# Designing a minibinder for a bacterial fumarate lyase domain

The target is a bacterial protein containing a fumarate lyase N-terminal domain. Its site is mostly helical, with hydrophobic patches bordered by charged side chains.

Target sequence: MISRYTLPRMGKIWKEDEKLRLWLKIEILVCQAWAELGEIPQEAVKKIERNAAFDINRIKKIEEKVKHDLIAFLTSVTEHLGSEARYIHLGLTSSDVVDTALALQMKMAGEIIIQDLEKLTKVLEKKAREHQGTLMMGRTHGVHAEPISLGLKFGNPLQETEN

Starting binder, 74 residues: QRDRDRERMERIVAFVVELDDDDDDDHHHSSSSSSAMFFILVILVDSDDEDLFDEAIKLYAKYRFRRQLRRRRQ

Predicted structure:
């Protein structure tokens, strides 16, 4: 990624705290699914929803010892809970959480790219319409204008003239 | 349009459930193929509605847990 053009929005998707936030969201959603099946008490899920959190510095310290990023995260989350902590991660593997979060991050990144391409397309369409007369005169003058000369002469940024 | 998006999401979940069932019926399954189903689910649900993603994840999770519960009780 070219950092100057995508850094604020794209960079946020891939930051450590955003990844961990998605891991927590997935863990909570799974607890909600268990509660809908009647296997986890609803009051336990409400406590998890209110109190589950993580501390990035704590996670880093735990990971140095356990050498496993998701386990270190789960340890930090369960440190914020009481007996309801036993329901965290029930029925899941680490890959279930990590891969789901990755898919969400990839989808969010793709949406940013598509939105930026759509904005670029609109600018190019406006520029093409603005210079449509000049471009047509160039083509009728020569048999085949060089393709590289088409649309590469954006001397002025487009400005809304209809205001 | 939200009603149509939800119906589409539910059909996608059903498709992923059937895909997961076919893999399990081979009786050579591993839990790693189940994590691929979550990934596939997220990719296939094409919506900008975060609540639909959350519901899709919960629907598939419930399917998987029901299957786990049935196996443990037998």
């Amino acid at each position: 990624m070219i950092s100057r053009y995508t850094l604020p929005r794209m960079g946020k998707i891939w930051k450590e705290d955003e990844k961990l936030r998605l891991w927590l969201k997935i863990e909570i959603l799974v607890c909600q699914a268990w509660a809908e099946l009647g296997e986890i008490p609803q009051e336990a899920v409400k406590k998890i929803e209110r109190n589950a959190a993580f501390d990035i510095n704590r996670i880093k310290k735990i990971e140095e010892k356990v050498k496993h990023d998701l386990i270190a995260f789960l340890t930090s989350v369960t440190e914020h809970l009481g007996s309801e902590a036993r329901y965290i991660h029930l029925g899941l593997t680490s890959s279930d959480v990590v891969d789901t979060a990755l898919a969400l991050q990839m989808k969010m990144a793709g949406e940013i790219i598509i939105q930026d391409l759509e904005k670029l397309t609109k600018v190019l369409e406006k520029k093409a319409r603005e210079h449509q007369g000049t471009l047509m005169m160039g083509r009728t003058h020569g048999v085949h204008a060089e393709p590289i000369s088409l649309g590469l002469k954006f001397g002025n940024p487009l400005q809304e003239t209809e205001n | 349009q939200r009603d149509r998006d939800r119906e589409r999401m539910e059909r996608i979940v059903a498709f992923v459930v059937e895909l997961d069932d076919d893999d399990d019926d081979d009786h050579h399954h591993s839990s790693s193929s189940s994590s691929a189903m979550f990934f596939i689910l997220v990719i296939l649900v094409d919506s900008d509605d975060e609540d639909l993603f959350d519901e899709a994840i919960k629907l598939y999770a419930k399917y998987r847990f029901r299957r786990q519960l049935r196996r443990r009780r037998q």

All structures here are predicted, and every effect on binding is a computed judgement of the interface, not a measurement. Each step makes replacements in the parent, the best binder so far. Replaced residues always belong to the binder, and the residues they contact belong to the target.

## Helices 2 and 3

Problem 1. Phe38 rests on Leu92 and Asp96, while Asp54, Lys62 and Arg64 form salt bridges with Lys25, Glu36 and Asp96 respectively. How does F38H/D54W/K62F/R64N affect the bound state?

Solution. It is predicted to be greatly destabilised, and the parent stays. No reliable pose emerges, perhaps because these salt bridges all disappear together.

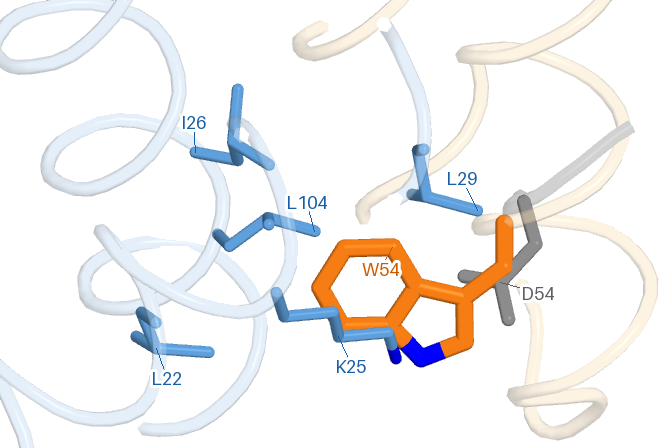
D54W overlaid on the parent's pose near target Lys25 and Leu29, with the old side chain gray, the new one orange and target residues blue. Here and below, any dashes link polar atoms that lie close in one sampled model; some don't hold up in repeat predictions, and the text doesn't count them.

Problem 2. Phe38 covers Leu92 and Asp96, and Lys62 pairs with Glu36. Is F38D/K62E good or bad for binding?

Solution. Very bad, by prediction, so the parent stays. The binder shifts, Asp38 finds no lasting partner, and Glu62 sits near target Glu36. Lost packing and charge repulsion are plausible causes.

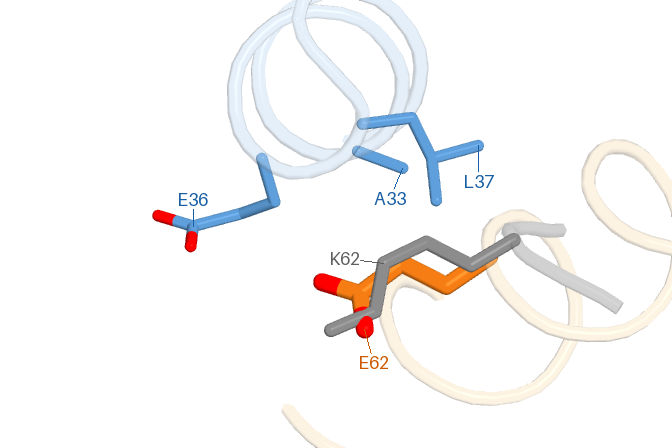
K62E beside target Ala33, Glu36 and Leu37.

Problem 3. Val45 has a backbone hydrogen bond with Lys107, Glu50 grazes Lys25, Arg64 holds Asp96 and the Gly91 backbone, and Arg66 lies on Leu37. Would V45D/E50R/R64N/R66T hurt the grip?

Solution. Yes, predicted binding weakens, and the parent stays. The pose moves and the new side chains make faint contact at best. Asn64 is probably too short to replace arginine, and it lacks the charge.

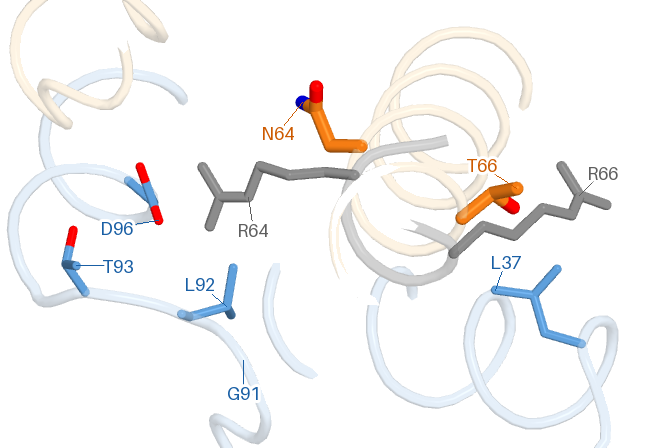
R64N/R66T near target Leu37, Gly91 and Asp96.

Problem 4. Asp46 brushes Lys107, and Ile57 sits against Leu29. Does D46N/I57V compromise binding?

Solution. No, predicted binding is intact, but without a gain the parent stays. Val57 still reaches target Leu29, suggesting that a smaller hydrophobic side chain suffices.

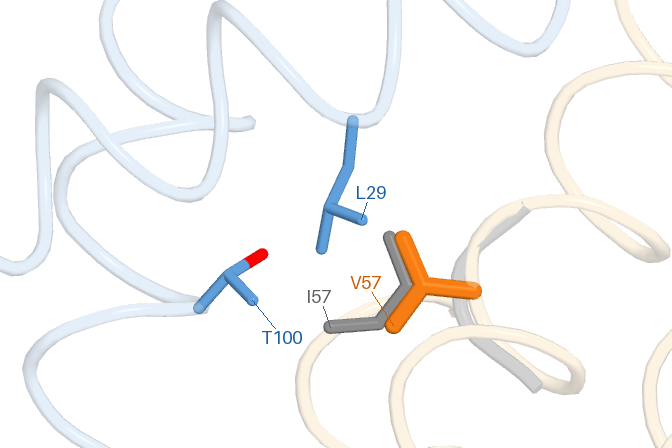
I57V with target Leu29 and Thr100.

## The aromatic contacts

Problem 5. Asp54 pairs with Lys25, and Phe65 nestles among Val30, Trp34, Leu37 and Gly91. Does D54Y/F65Y make a better or a worse binder?

Solution. A worse one is predicted, so the parent stays. Tyr54 packs on target Lys25 without a salt bridge. Tyr65 hydrogen bonds to target Glu39 but leaves Val30 and Gly91, as though its hydroxyl draws the ring out of the hydrophobic patch.

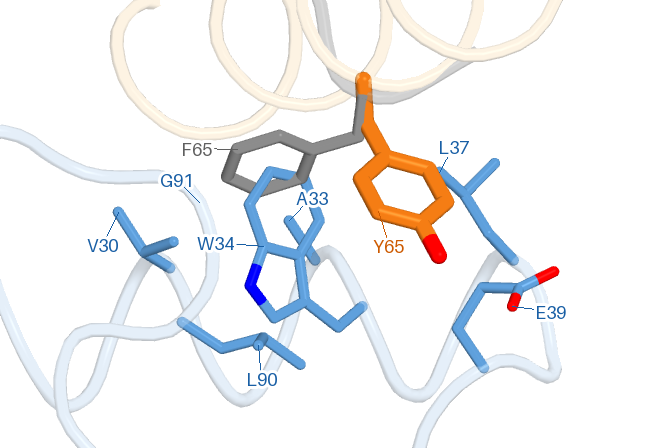
F65Y among target Val30, Trp34, Leu37 and Glu39.

Problem 6. Phe38 contacts Leu92 and Asp96, Val42 contacts Ala103 and Leu104, Glu50 grazes Lys25, and Ile57 meets Leu29. Would F38I/V42I/E50K/I57R lose grip?

Solution. Yes, its predicted grip loosens sharply, and the parent stays. There is no dependable pose to inspect, though a charged Arg57 may suit target Leu29 poorly.

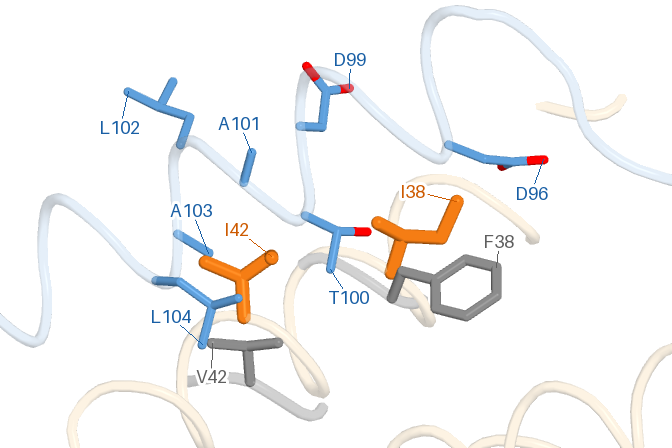
F38I/V42I overlaid on the parent's pose near target Asp96, Ala103 and Leu104.

Problem 7. Val42 lies on Ala103 and Leu104, Asp46 and Phe53 adjoin Lys107, and Phe65 occupies the Trp34 patch. What does V42D/D46E/F53Y/F65Y do to the bound state?

Solution. The prediction is severe destabilisation, so the parent stays. The binder shifts, Asp42 and Glu46 hold nothing, Tyr53 makes only faint contact, and Tyr65 again bonds to target Glu39. Putting a charge against the hydrophobic Ala103 and Leu104 is probably costly.

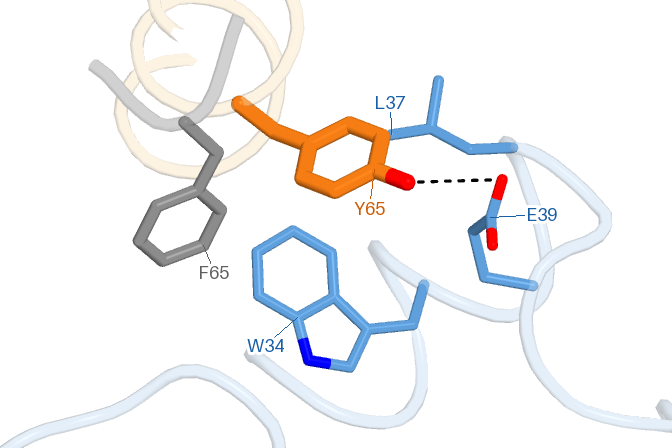
F65Y near target Trp34, Leu37 and Glu39, with the parent overlaid on the new pose.

Problem 8. Ser35, Phe38 and Arg64 all contact Asp96, and Lys62 pairs with Glu36. Is S35D/F38L/K62E/R64G good or bad for binding?

Solution. It is predicted to be very bad, and the parent stays. No trustworthy pose forms. Adding acids and removing bases beside acidic target residues likely creates repulsion.

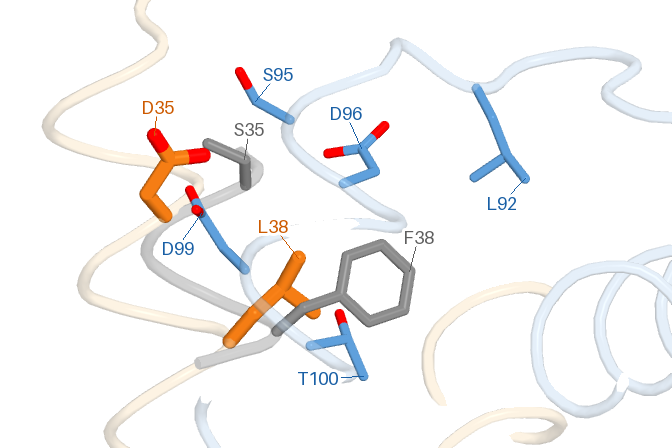
S35D/F38L overlaid on the parent's pose near target Leu92, Ser95 and Asp96.

## Helix 3 and its neighbours

Problem 9. Val45 bonds to Lys107, Arg64 holds Gly91 and Asp96, Arg66 lies on Leu37, and Leu69 meets Trp34 and Glu39. Would V45A/R64K/R66L/L69F hurt the grip?

Solution. Yes, weaker binding is expected, so the parent stays. In a shifted pose, Lys64 keeps the salt bridge but loses the Gly91 bond, while Leu66 and Phe69 disengage. Charge alone may not substitute for arginine's wider hydrogen bonding.

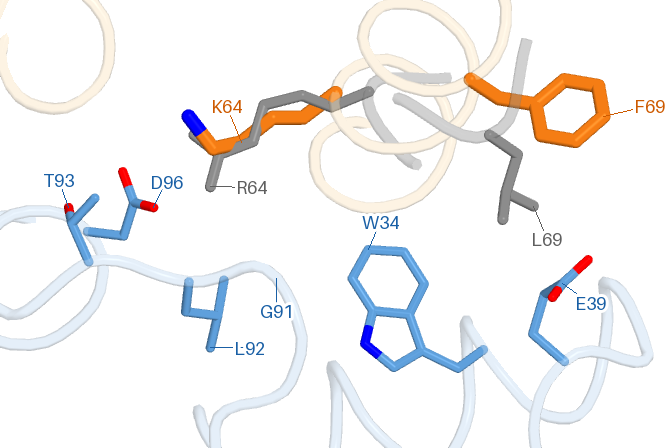
R64K/L69F near target Trp34, Glu39, Gly91 and Asp96.

Problem 10. Glu50 skims Lys25, and Leu69 rests on Trp34 and Glu39. Does E50W/L69N compromise binding?

Solution. No, predicted binding is about level, and the parent stays. Trp50 spreads over target Leu104, Lys107, Met108 and Glu111, while Asn69 keeps only slight contact. Gain and loss may cancel.

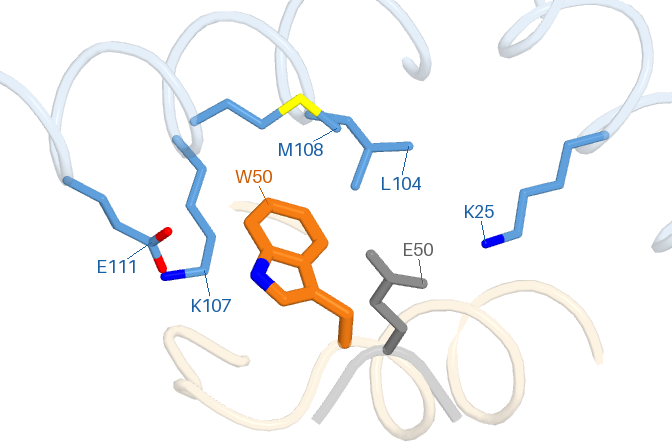
E50W with target Leu104, Lys107, Met108 and Glu111.

Problem 11. Val45 bonds to Lys107, and Lys58 lies along Leu29, Gln32 and Ala33 while pairing with Glu36. Is V45Y/K58H a better or a worse binder?

Solution. Worse, by prediction, so the parent stays. The pose shifts and Tyr45 loses the backbone bond. His58 hydrogen bonds to target Glu36 and the Leu29 backbone, which may not repay the lost salt bridge.

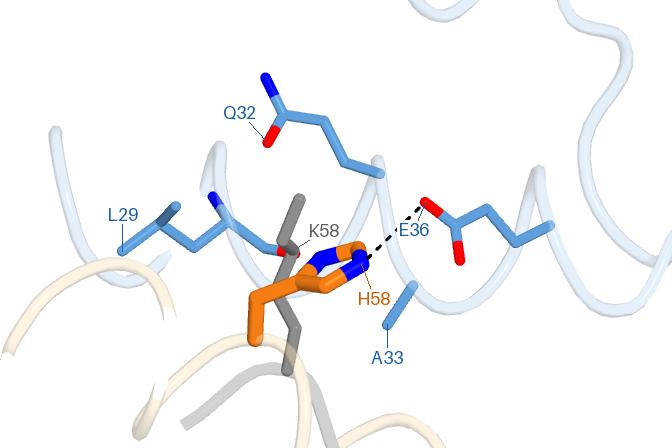
K58H beside target Leu29, Gln32, Ala33 and Glu36.

Problem 12. Ser31, Glu50 and Ala61 lightly touch Thr93, Lys25 and Ala33 respectively, and Arg64 holds Gly91 and Asp96. If S31N/E50V/A61N/R64M were made, would it lose grip?

Solution. Yes, a much looser grip is predicted, and the parent stays. The pose is too uncertain to read, but Met64 cannot supply arginine's polar bonds.

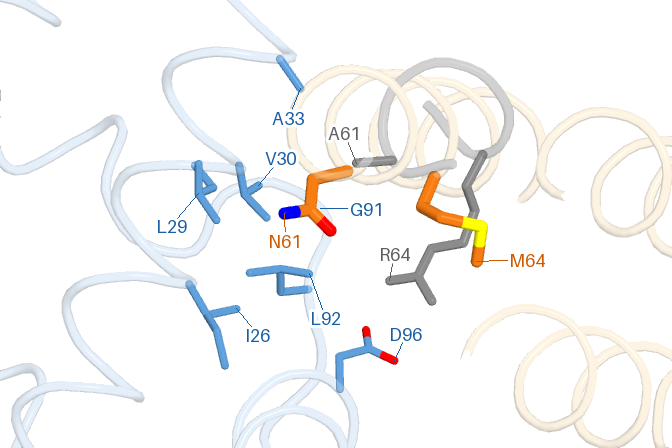
A61N/R64M overlaid on the parent's pose near target Ala33, Gly91 and Asp96.

Problem 13. Arg64 bonds to Gly91 and Asp96, and Phe65 sits in the Trp34 patch. How would you characterise the effect of R64Y/F65Y on the bound state?

Solution. It is destabilised in the prediction, and the parent stays. Tyr64 merely brushes target Gly91, and Tyr65 retains Trp34 but leaves Val30, Leu37 and Gly91. Both losses probably contribute.

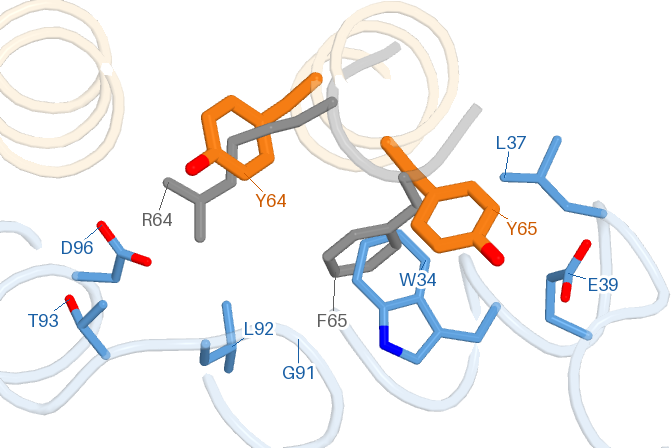
R64Y/F65Y near target Trp34, Glu39, Gly91 and Asp96.

Problem 14. Asp48 has no lasting contact, while Asp54 pairs with Lys25 and lies on Leu29. Is D48A/D54N good or bad for binding?

Solution. Good, by prediction, and this variant becomes the parent. Ala48 remains free, Asn54 keeps Leu29 without the salt bridge, and binder Ile43 gains a backbone hydrogen bond with target Lys107. These contacts do not clearly explain the improvement.

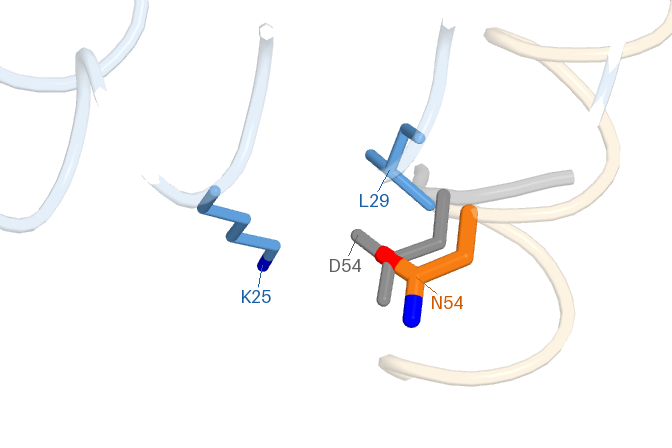
D54N beside target Lys25 and Leu29.

## The loops and helix contacts

Problem 15. Ala36 has no steady partner, and in this parent Gln68 hydrogen bonds to the Gly91 backbone. Would A36S/Q68R hurt the grip?

Solution. Yes, modelled binding weakens, so the parent stays. Ser36 grazes target Ser95 and Asp96, but binder Ser35 lets go of both, and Arg68 loses the Gly91 bond. The missing hydrogen bonds may account for the decline.

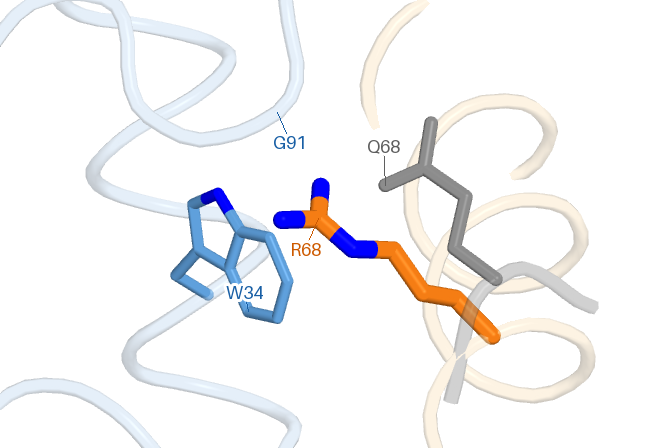
Q68R near target Trp34 and Gly91.

Problem 16. Phe38 rests on Asp96, Val42 contacts Ala103, Leu104 and Lys107, Asp46 brushes Lys107, and Lys62 pairs with Glu36. Does F38L/V42P/D46V/K62E compromise binding?

Solution. Yes, severely in the prediction, and the parent stays. No credible pose is found. Proline may disrupt helix 2, and Glu62 may repel target Glu36.

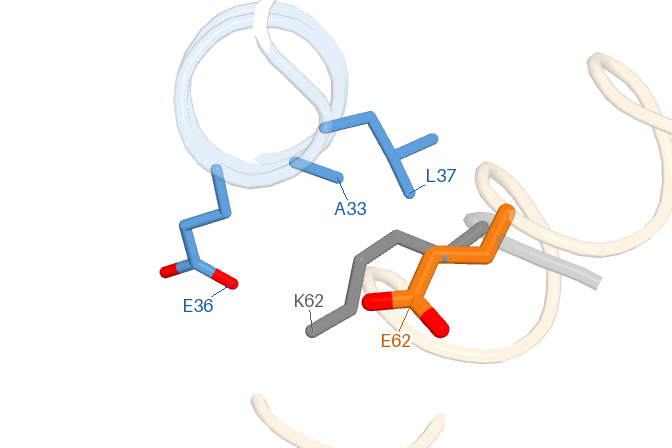
K62E with target Ala33, Glu36 and Leu37.

Problem 17. Ser35 hydrogen bonds to Asp96 and Asp99, Phe39 covers Ala103 and Met106, Ile57 meets Leu29, and Ala61 grazes Ala33. Does S35E/F39I/I57T/A61V give a better or a worse binder?

Solution. A far worse one is predicted, so the parent stays. Ile39 moves to target Asp99, Thr57 keeps Leu29, and Val61 packs on Val30 and Ala33. Glu35 loses serine's hydrogen bonds and approaches the like charge of Asp99, a likely penalty.

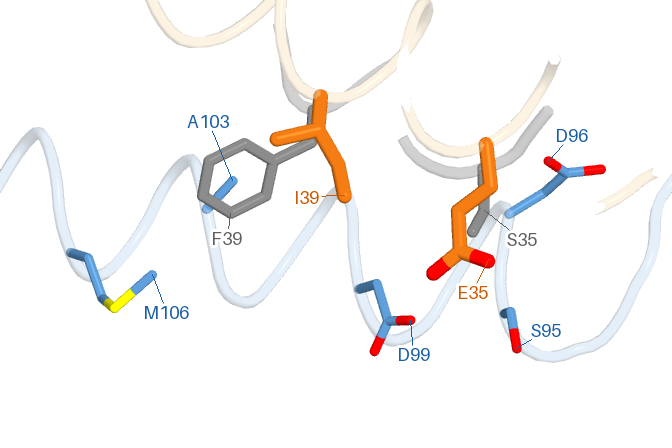
S35E/F39I near target Ser95, Asp99, Ala103 and Met106.

Problem 18. Ala36 is free, Phe39 covers Ala103 and Met106, Phe53 rests on Leu104, and Asn54 lies on Leu29. Would A36S/F39V/F53M/N54E lose grip?

Solution. No, its predicted grip tightens, and it becomes the parent. Ser36 stays free, Val39 packs on target Asp99 and Ala103, and Met53 spans Leu104 and Lys107. Glu54 restores the Lys25 salt bridge while keeping Leu29. The backbone bonding to Lys107 passes to binder Ser47. Better fit and charge pairing may both help, but no replacement is isolated.

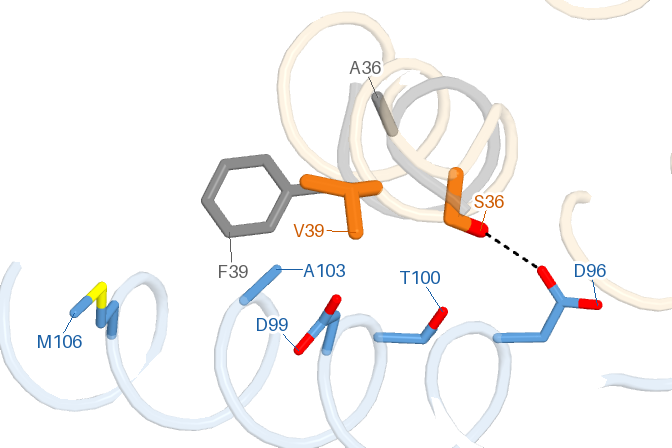
A36S/F39V near target Asp96, Asp99, Ala103 and Met106.

## The whole interface

The best design comes from step 18 and carries A36S/F39V/D48A/F53M/D54E relative to the start. Its interface is confidently modelled and predicted to bind better than the original.

Final binder: QRDRDRERMERIVAFVVELDDDDDDDHHHSSSSSSSMFVILVILVDSADEDLMEEAIKLYAKYRFRRQLRRRRQ

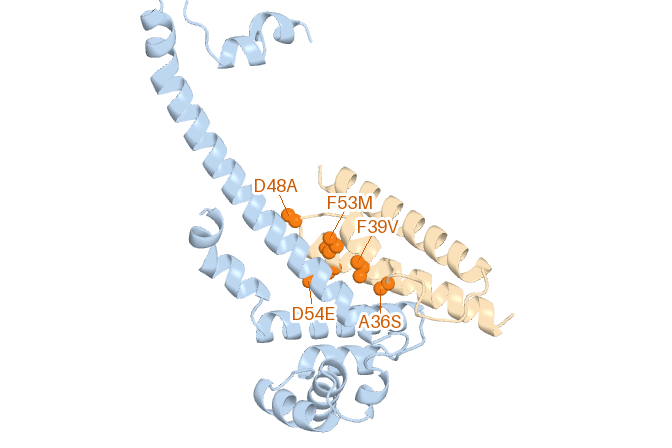
The final complex, with the target pale blue, the binder pale orange and side chains that differ from the start as orange spheres.

Because replacements always come in groups, lessons about single positions are inferences. The predictions favor hydrophobic side chains at the centre: binder Phe38 against target Leu92 and Thr100, Val39 and Val42 on Ala103, Met53 on Leu104, Ile57 or valine on Leu29, and Phe65 against Val30 and Trp34.

Around these, they favor complementary charges: binder Lys58 and Lys62 for target Glu36, Arg73 for Glu39, and Arg64 for Asp96, with an added bond to the Gly91 backbone. Binder Glu54 suits target Lys25, although neutral asparagine also features in an improved design.

They disfavor acids at binder positions 35, 38, 42 and 62, and tyrosine at 65. Every variant that replaces binder Phe38, Lys62 or Arg64 is predicted to bind worse, so those are the residues to preserve first.